Side-chain replacements in a minibinder against a Tll0287-like protein

The site on this Tll0287-like domain-containing protein, from a Flavobacteriales bacterium, posed a problem of mixed chemistry. Leucine, methionine and aromatic side chains lay close to arginines and lysines, so a binder had to cover oily surface while accommodating the charges beside it. The starting design was a minibinder of 64 residues with two helices. All structures and binding effects described here were computed, and none was measured.

Target sequence: MRHLFATAALTALLASCTAPEAPFDEAAAIQRGQGIAKATFQQLSTRLQGAMAEGGPPGALGYCSVAALPLVDSLSAVQGVRIKRTSDRLRAPHDAPDADERRRLDQVLAMLAEGAKPIDIPPQALVLGDSIAFYQPILINMPNCLKCHGTPGLEVDSATSAMLARKYPGDKATGYAVGDFRGLWSIRWKR

Starting binder sequence: QDFSEEELENMQNMMNEEMDYLMEEVKKLEKGEGKSPEEVDFMFDFFEDFFEDDFSLFMQIMKQ

Here is the predicted structure of the unmutated complex.
Amino acid sequence: MRHLFATAALTALLASCTAPEAPFDEAAAIQRGQGIAKATFQQLSTRLQGAMAEGGPPGALGYCSVAALPLVDSLSAVQGVRIKRTSDRLRAPHDAPDADERRRLDQVLAMLAEGAKPIDIPPQALVLGDSIAFYQPILINMPNCLKCHGTPGLEVDSATSAMLARKYPGDKATGYAVGDFRGLWSIRWKR
Amino acid sequence: QDFSEEELENMQNMMNEEMDYLMEEVKKLEKGEGKSPEEVDFMFDFFEDFFEDDFSLFMQIMKQ
């Protein structure tokens, strides 16, 4: 997701007849965030399966590379959310963490340093200004991910290394193994 | 809506096929063959943004 919601909302400071805002419920926010992620993936998966059936690997990858951004943007707009990835080990500069994403990443890194298994790192949700922030850990799940995230000279071949160096000159996202912590899915919505 | 174990395996196989295709295009690009650099770069961006991390996230959410 490379789209930023730049919606400026002018908030009126008027006394409202509406009921007081309910206390924050982290469990409910986590369920909503995970539901958004699941719905997004289910939509992407359905389209990818259709494209694969029509055009095999060449057609599917080409189709998804031009269609996936509009699909995620449409889902984000309908649900009123901002969807982003972030990581402590950046590949793409636009995934750079903001201050609260950095805070959560540092928490996760501390848990890992204390011996926590990446699969056991919990999701988190919290109130952030006028919004809810939801963070879901992302792991390296498939051996084929290592063709781009593994060890240069082992899983990452010379052609791929050259492309990564050209495309992402500051790339920090190699040297992973399956099961490693990759980053956070970061979703935000207005409270 | 949950996916069956067979459906998840088929999706994983599909993702592996897409990765293999992309990596072949990367090798062709180094040789000056196949698709244009701009096309391969865009396909790589999509794969990095959606296939690896999004599929990994989905598998995490769908696990027991």

Each variant was made from, and compared with, the best design up to that point, called the parent.

Variant 1. D49M, in the binder's second helix, was predicted to be an improvement. The aspartate had formed a salt bridge with target R85, but it also sat near the like charge of target D95. Methionine instead packed against target L44, L69 and V72, while the binder's first helix lost some contacts. Covering nonpolar surface and relieving the repulsion probably outweighed the lost salt bridge. This variant became the parent.

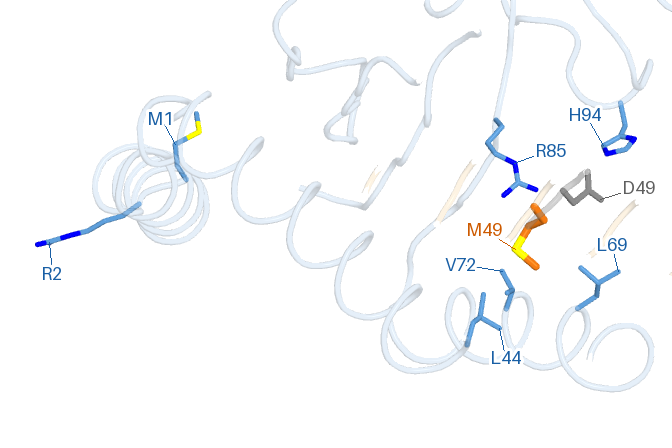
D49M is shown with target L44, L69, V72 and R85, with the old side chain in gray, the new one in orange and target residues in blue. Throughout, dashed lines are the polar contacts of just the one model drawn; the text counts only contacts that most of the models share.

Variant 2. For F44M, also in the second helix, the computed effect on binding was unfavorable. The phenylalanine had rested against target C148, M163, L164, K167 and Y168, and methionine reached all of these except L164. A slimmer, more flexible side chain may have filled this recess less well than a broad, rigid ring. The parent kept F44.

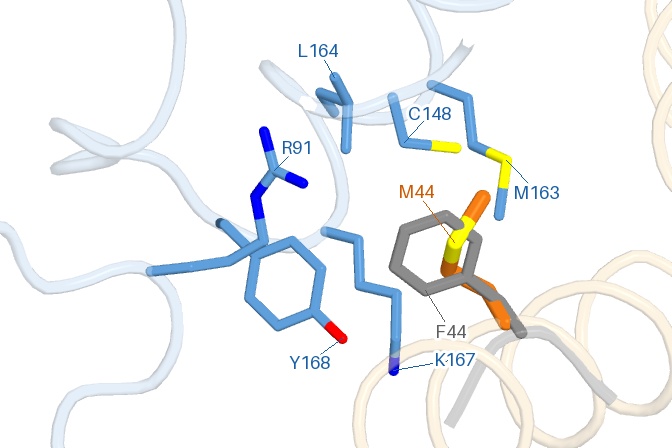
F44M is shown with target C148, M163, L164, K167 and Y168.

Variant 3. Once M15L was introduced into the first helix, the modelled interaction weakened. Methionine had packed on target M142, whereas leucine made no steady contact with the target. The two are similarly hydrophobic, but leucine is shorter and branched, which suggested that reach mattered here. The replacement was dropped.

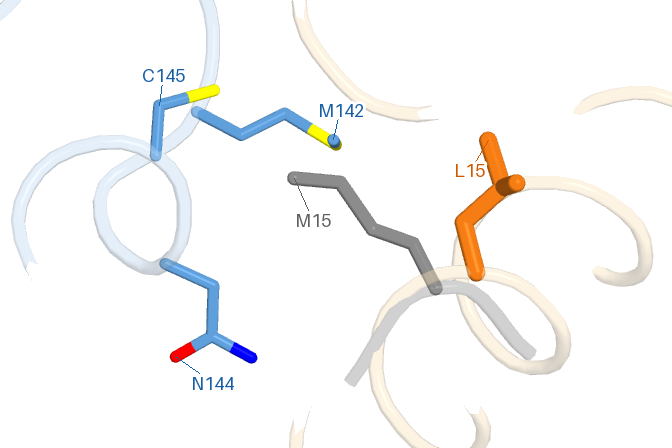
M15L is shown with target M142, N144 and C145.

Variant 4. F44R amounted to a large predicted setback. The complex could no longer be modelled with confidence, so there were no new contacts to interpret. Arginine would have brought a positive charge into the largely nonpolar recess around target C148, M163 and L164, close to target K167. Together with F44M, this suggested a need for both nonpolar character and the shape of a ring. The parent was unchanged.

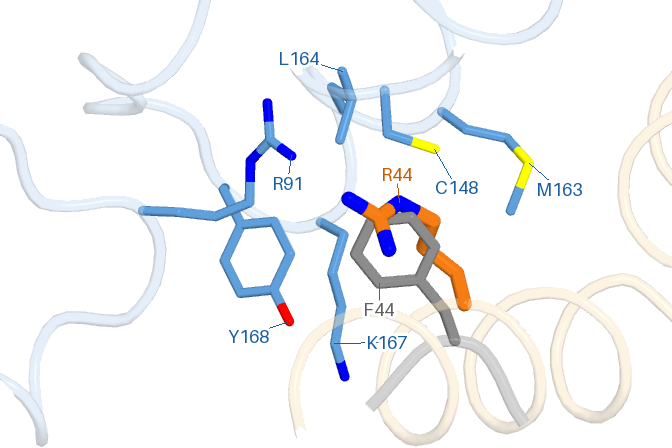
F44R is shown with target R91, C148, M163, L164 and K167.

Variant 5. The predicted effect of D54F, in the second helix, was favorable. The aspartate had lain against target F41 and W185 and hydrogen-bonded to the backbone of F41. Phenylalanine gave up that bond, stayed against both aromatic residues and extended to target T40 and L44. Shielding a carboxylate from water is costly, so a nonpolar ring probably suited these surroundings better. The new parent carried D49M and D54F.

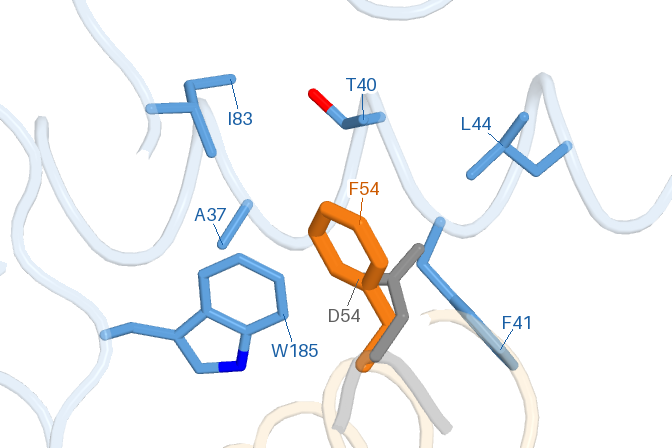
D54F is shown with target T40, F41, L44 and W185.

Variant 6. With Q1N at the binder's amino terminus, the computed interaction stayed about the same. The glutamine had made a backbone hydrogen bond to target Q42, and asparagine had no lasting contact. Chain ends tend to be mobile and exposed to water, so the bond was probably worth little. The parent was retained.

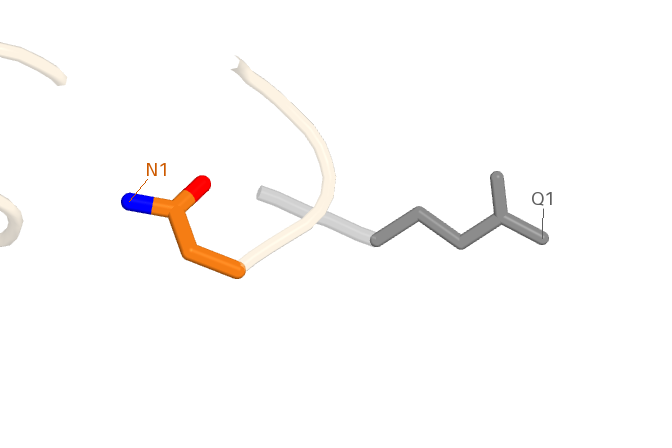
Q1N is shown with the old binder laid onto the new pose and no target residue near enough to draw.

Variant 7. F50W, in the second helix, was a setback in the prediction. Phenylalanine had packed on target F41, L44, S45 and L48, while tryptophan lay against a different set, target V72, I83 and W185. Nearby, binder F46 lost touch with target L61 and S65. The larger ring apparently did not fit the original space and disturbed its neighbors by settling elsewhere. F50 stayed.

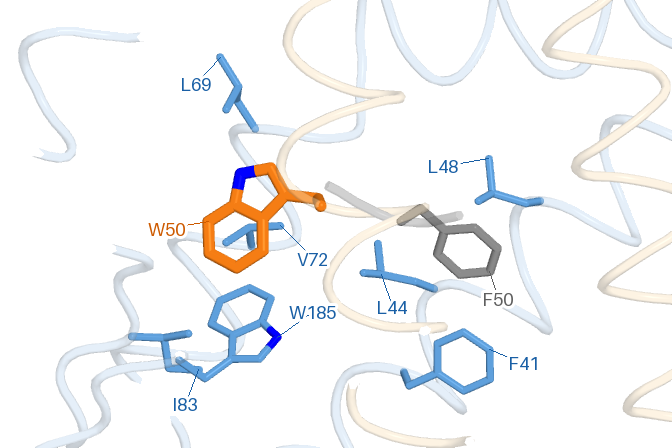
F50W is shown with target F41, L44, L48, V72, I83 and W185.

Variant 8. E30M and F54Y, made together, had a strongly unfavorable predicted effect. No reliable model of the complex emerged. In the parent, E30 of the first helix had touched target A159, and F54 had packed on target T40, F41, L44 and W185. A tyrosine hydroxyl might have been poorly tolerated in that mostly nonpolar site, as the aspartate seemed to be, but the loss could not be assigned to either replacement alone. Neither was kept.

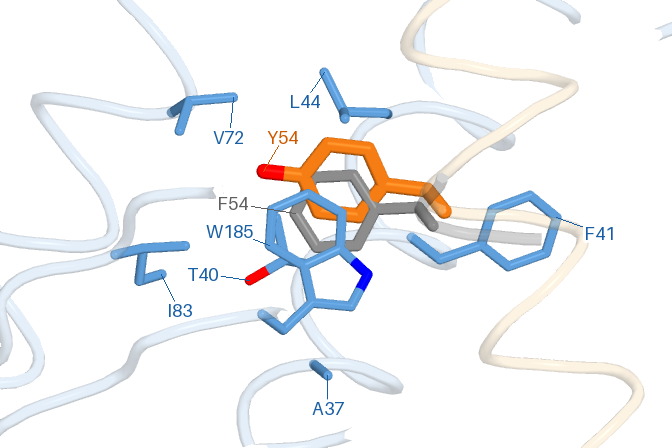
F54Y is shown with target T40, F41, L44 and W185.

Variant 9. Once E52M and F58M were introduced into the second helix, the modelled interaction strengthened. Binder E52 had packed on target C145 and hydrogen-bonded to target H149, whereas methionine lost that bond and lay against both C145 and C148. At position 58, methionine touched target K38 and F41 just as phenylalanine had. An uncharged side chain plausibly suited the cysteines, although the pairing left the source of the gain unsettled. Both replacements joined the parent.

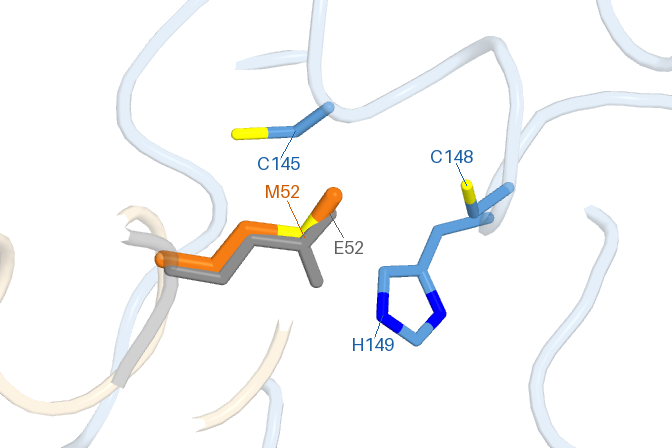
E52M is shown with target C145, C148 and H149.

Variant 10. The pair M43Y and F51L, both in the second helix, came out as a predicted setback. Tyrosine kept the methionine's contact with target L61 but exchanged target G62 for C64, and leucine touched target L48 as phenylalanine had. Binder L22 and F46 both lost contact with L61, and F46 also left L48. Either change in size could have unsettled the packing around these target leucines. The pair was discarded.

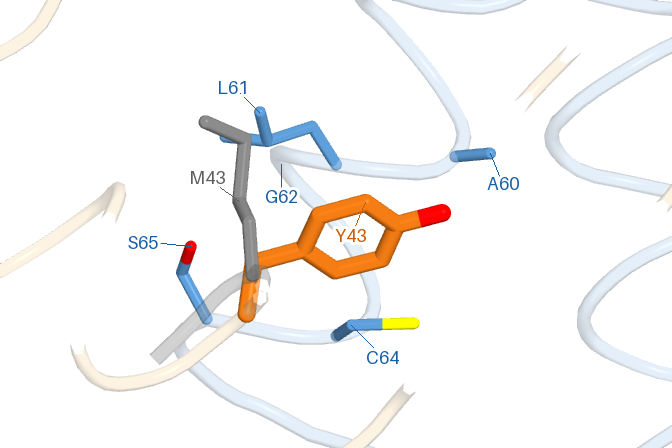
M43Y is shown with target L61, G62 and C64.

Variant 11. For E48Q with D53E, again in the second helix, the computed effect was unfavorable. Binder E48 had made a salt bridge with target R91 and a hydrogen bond to target H149, while glutamine managed only a hydrogen bond to R91. At position 53, glutamate preserved the salt bridge with target R85 and the contacts with W185 but no longer packed on I138. The lost charge, the longer acid or both may have been responsible. The parent kept E48 and D53.

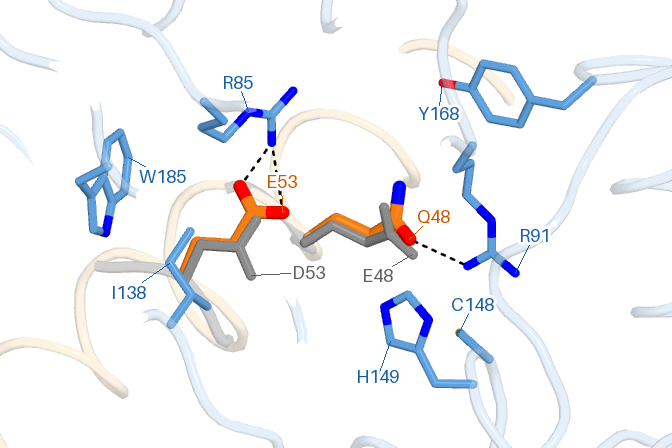
E48Q and D53E are shown with target R85, R91, I138, H149 and W185.

Variant 12. After E17M in the first helix and D41W in the second, the predicted interaction persisted largely unaltered. Both side chains at position 17 only grazed the target near P57. Binder D41 had formed a salt bridge with target R166 and touched K167, whereas tryptophan packed on target M163, R166 and K167 and made a backbone hydrogen bond to K167. The added packing may simply have offset the lost charge pair. Neither replacement was carried forward.

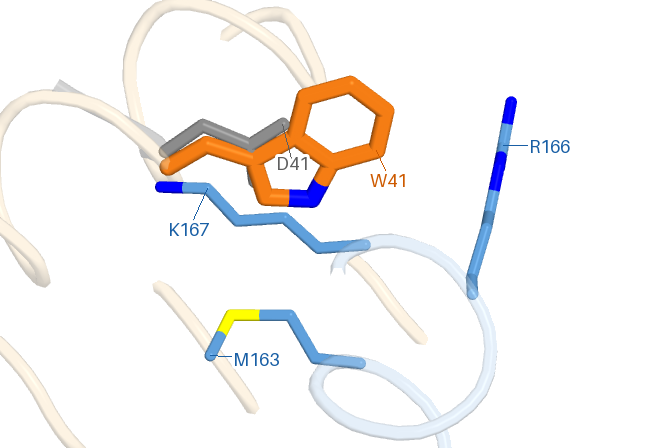
D41W is shown with target M163, R166 and K167.

Variant 13. V26A with Q64E was computed to be a severe setback. In the first helix, valine had packed on target A159, T160 and M163, a patch that alanine scarcely reached. Binder L22 also lost target L61, and binder M23 lost target K147. At the carboxyl terminus, Q64 had only brushed target Q34, and glutamate made no steady contact. Loss of the valine was the likelier cause, though it was not tested alone. The parent stood.

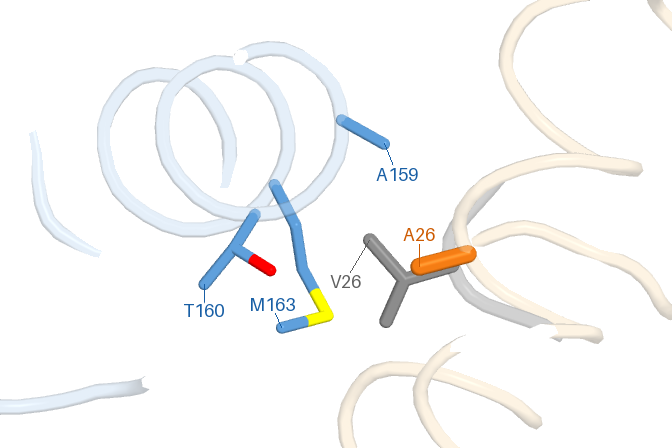
V26A is shown with target A159, T160 and M163.

Variant 14. The modelled effect of E18L, in the first helix, was unfavorable. Glutamate had packed only on target P57, while leucine added target L48, M52, A60 and L61. This apparently good hydrophobic match did not explain the result. One possibility was that leucine crowded its neighbors, since binder L22 lost target L61 and binder M43 lost target G62. E18 was retained.

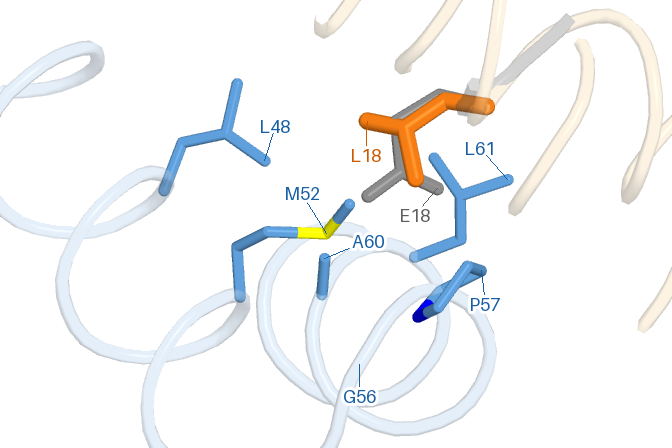
E18L is shown with target L48, M52, P57, A60 and L61.

Variant 15. Once F46M was placed in the second helix, the predicted interaction weakened. Phenylalanine had spanned target L48, L61, C64, S65 and A68, and methionine kept only C64. Binder M49 also lost target V72, and binder F50 lost target F41. As at position 44, a flexible chain seemed a poor substitute for a ring covering a wide surface. The parent kept F46.

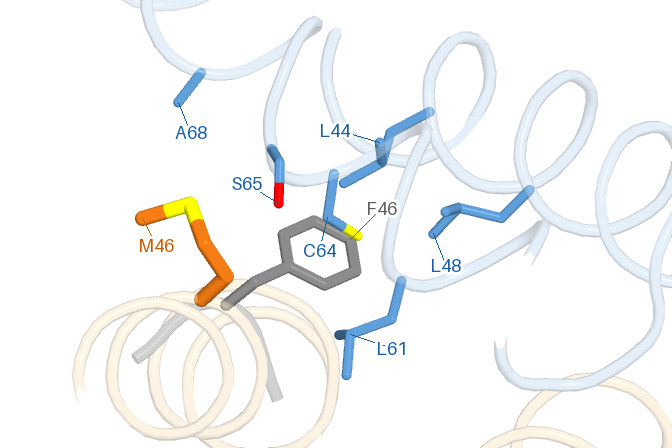
F46M is shown with target L48, L61, C64, S65 and A68.

Variant 16. Q1R with F47H was a neutral change in the prediction. At the binder's first position, arginine made a backbone hydrogen bond to target Q42, which glutamine had only skimmed in this parent. In the second helix, histidine gave up the phenylalanine's packing on target L61. Both positions may have been peripheral, as Q1N had suggested for the terminus, or small effects may have cancelled. The pair was not adopted.

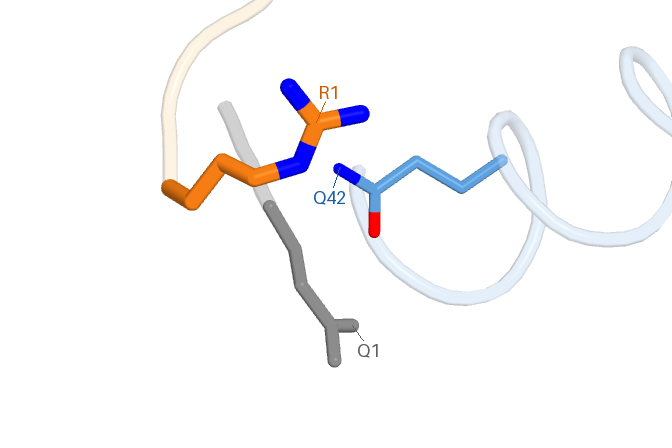
Q1R is shown with target Q42.

Variant 17. The computed effect of M52A was strongly unfavorable. Binder M52 had packed on target C145 and C148, whereas alanine left both and made only glancing contact with target I138 and L139. Glutamate had also reached C145, so the position appeared to need a side chain long enough to meet the cysteines. This showed that the methionine mattered in the model, without establishing its share of the gain in variant 9. It remained in place.

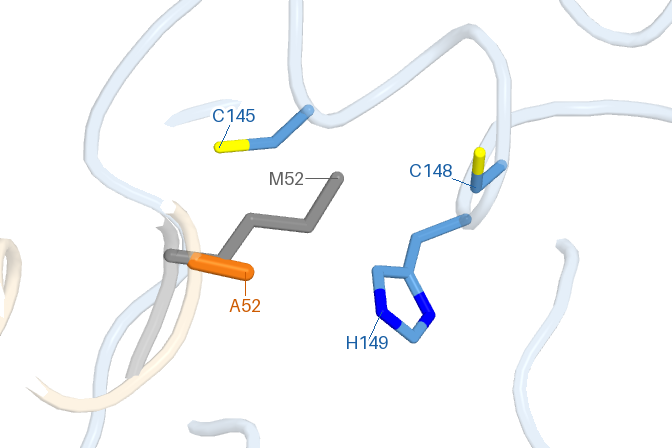
M52A is shown with target C145, C148 and H149.

The best design overall was variant 9, which carried D49M, E52M, D54F and F58M. It was predicted to bind far better than the starting design, and its interface was modelled with confidence.

Final binder sequence: QDFSEEELENMQNMMNEEMDYLMEEVKKLEKGEGKSPEEVDFMFDFFEMFFMDFFSLMMQIMKQ

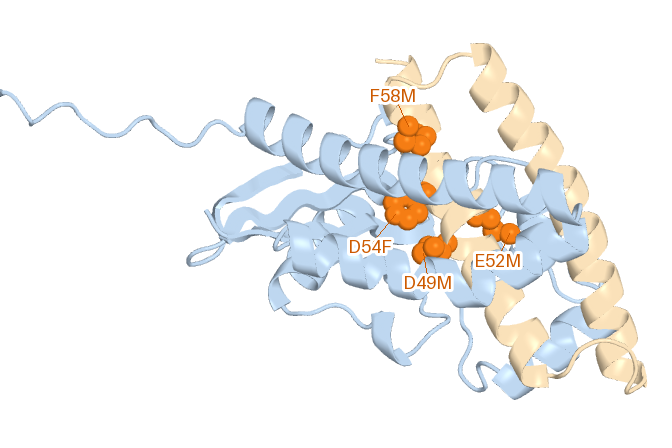
The final complex is shown with the target in pale blue, the binder in pale orange and the side chains that differ from the start as orange spheres.

For this target, the predictions favored a nonpolar core along the binder's second helix. They preferred phenylalanine at position 44 against target C148, M163 and L164, at 46 against target L48, L61 and A68, and at 50 and 54 around target F41 and L44. Methionine suited places that called for reach: position 49 toward target L69 and V72, position 52 toward target C145 and C148, and position 15 in the first helix toward target M142. Paired replacements gave more tentative support to V26 near target M163 and to the acids E48 and D53 facing target R91 and R85.

The predictions disfavored charge at positions 44, 49 and 54, methionine in place of the rings at 44 and 46, a larger ring at 50 and a very short side chain at 52. Added hydrophobic contact was no guarantee of better predicted binding, as leucine at 18 showed, and changes at the amino terminus made little difference.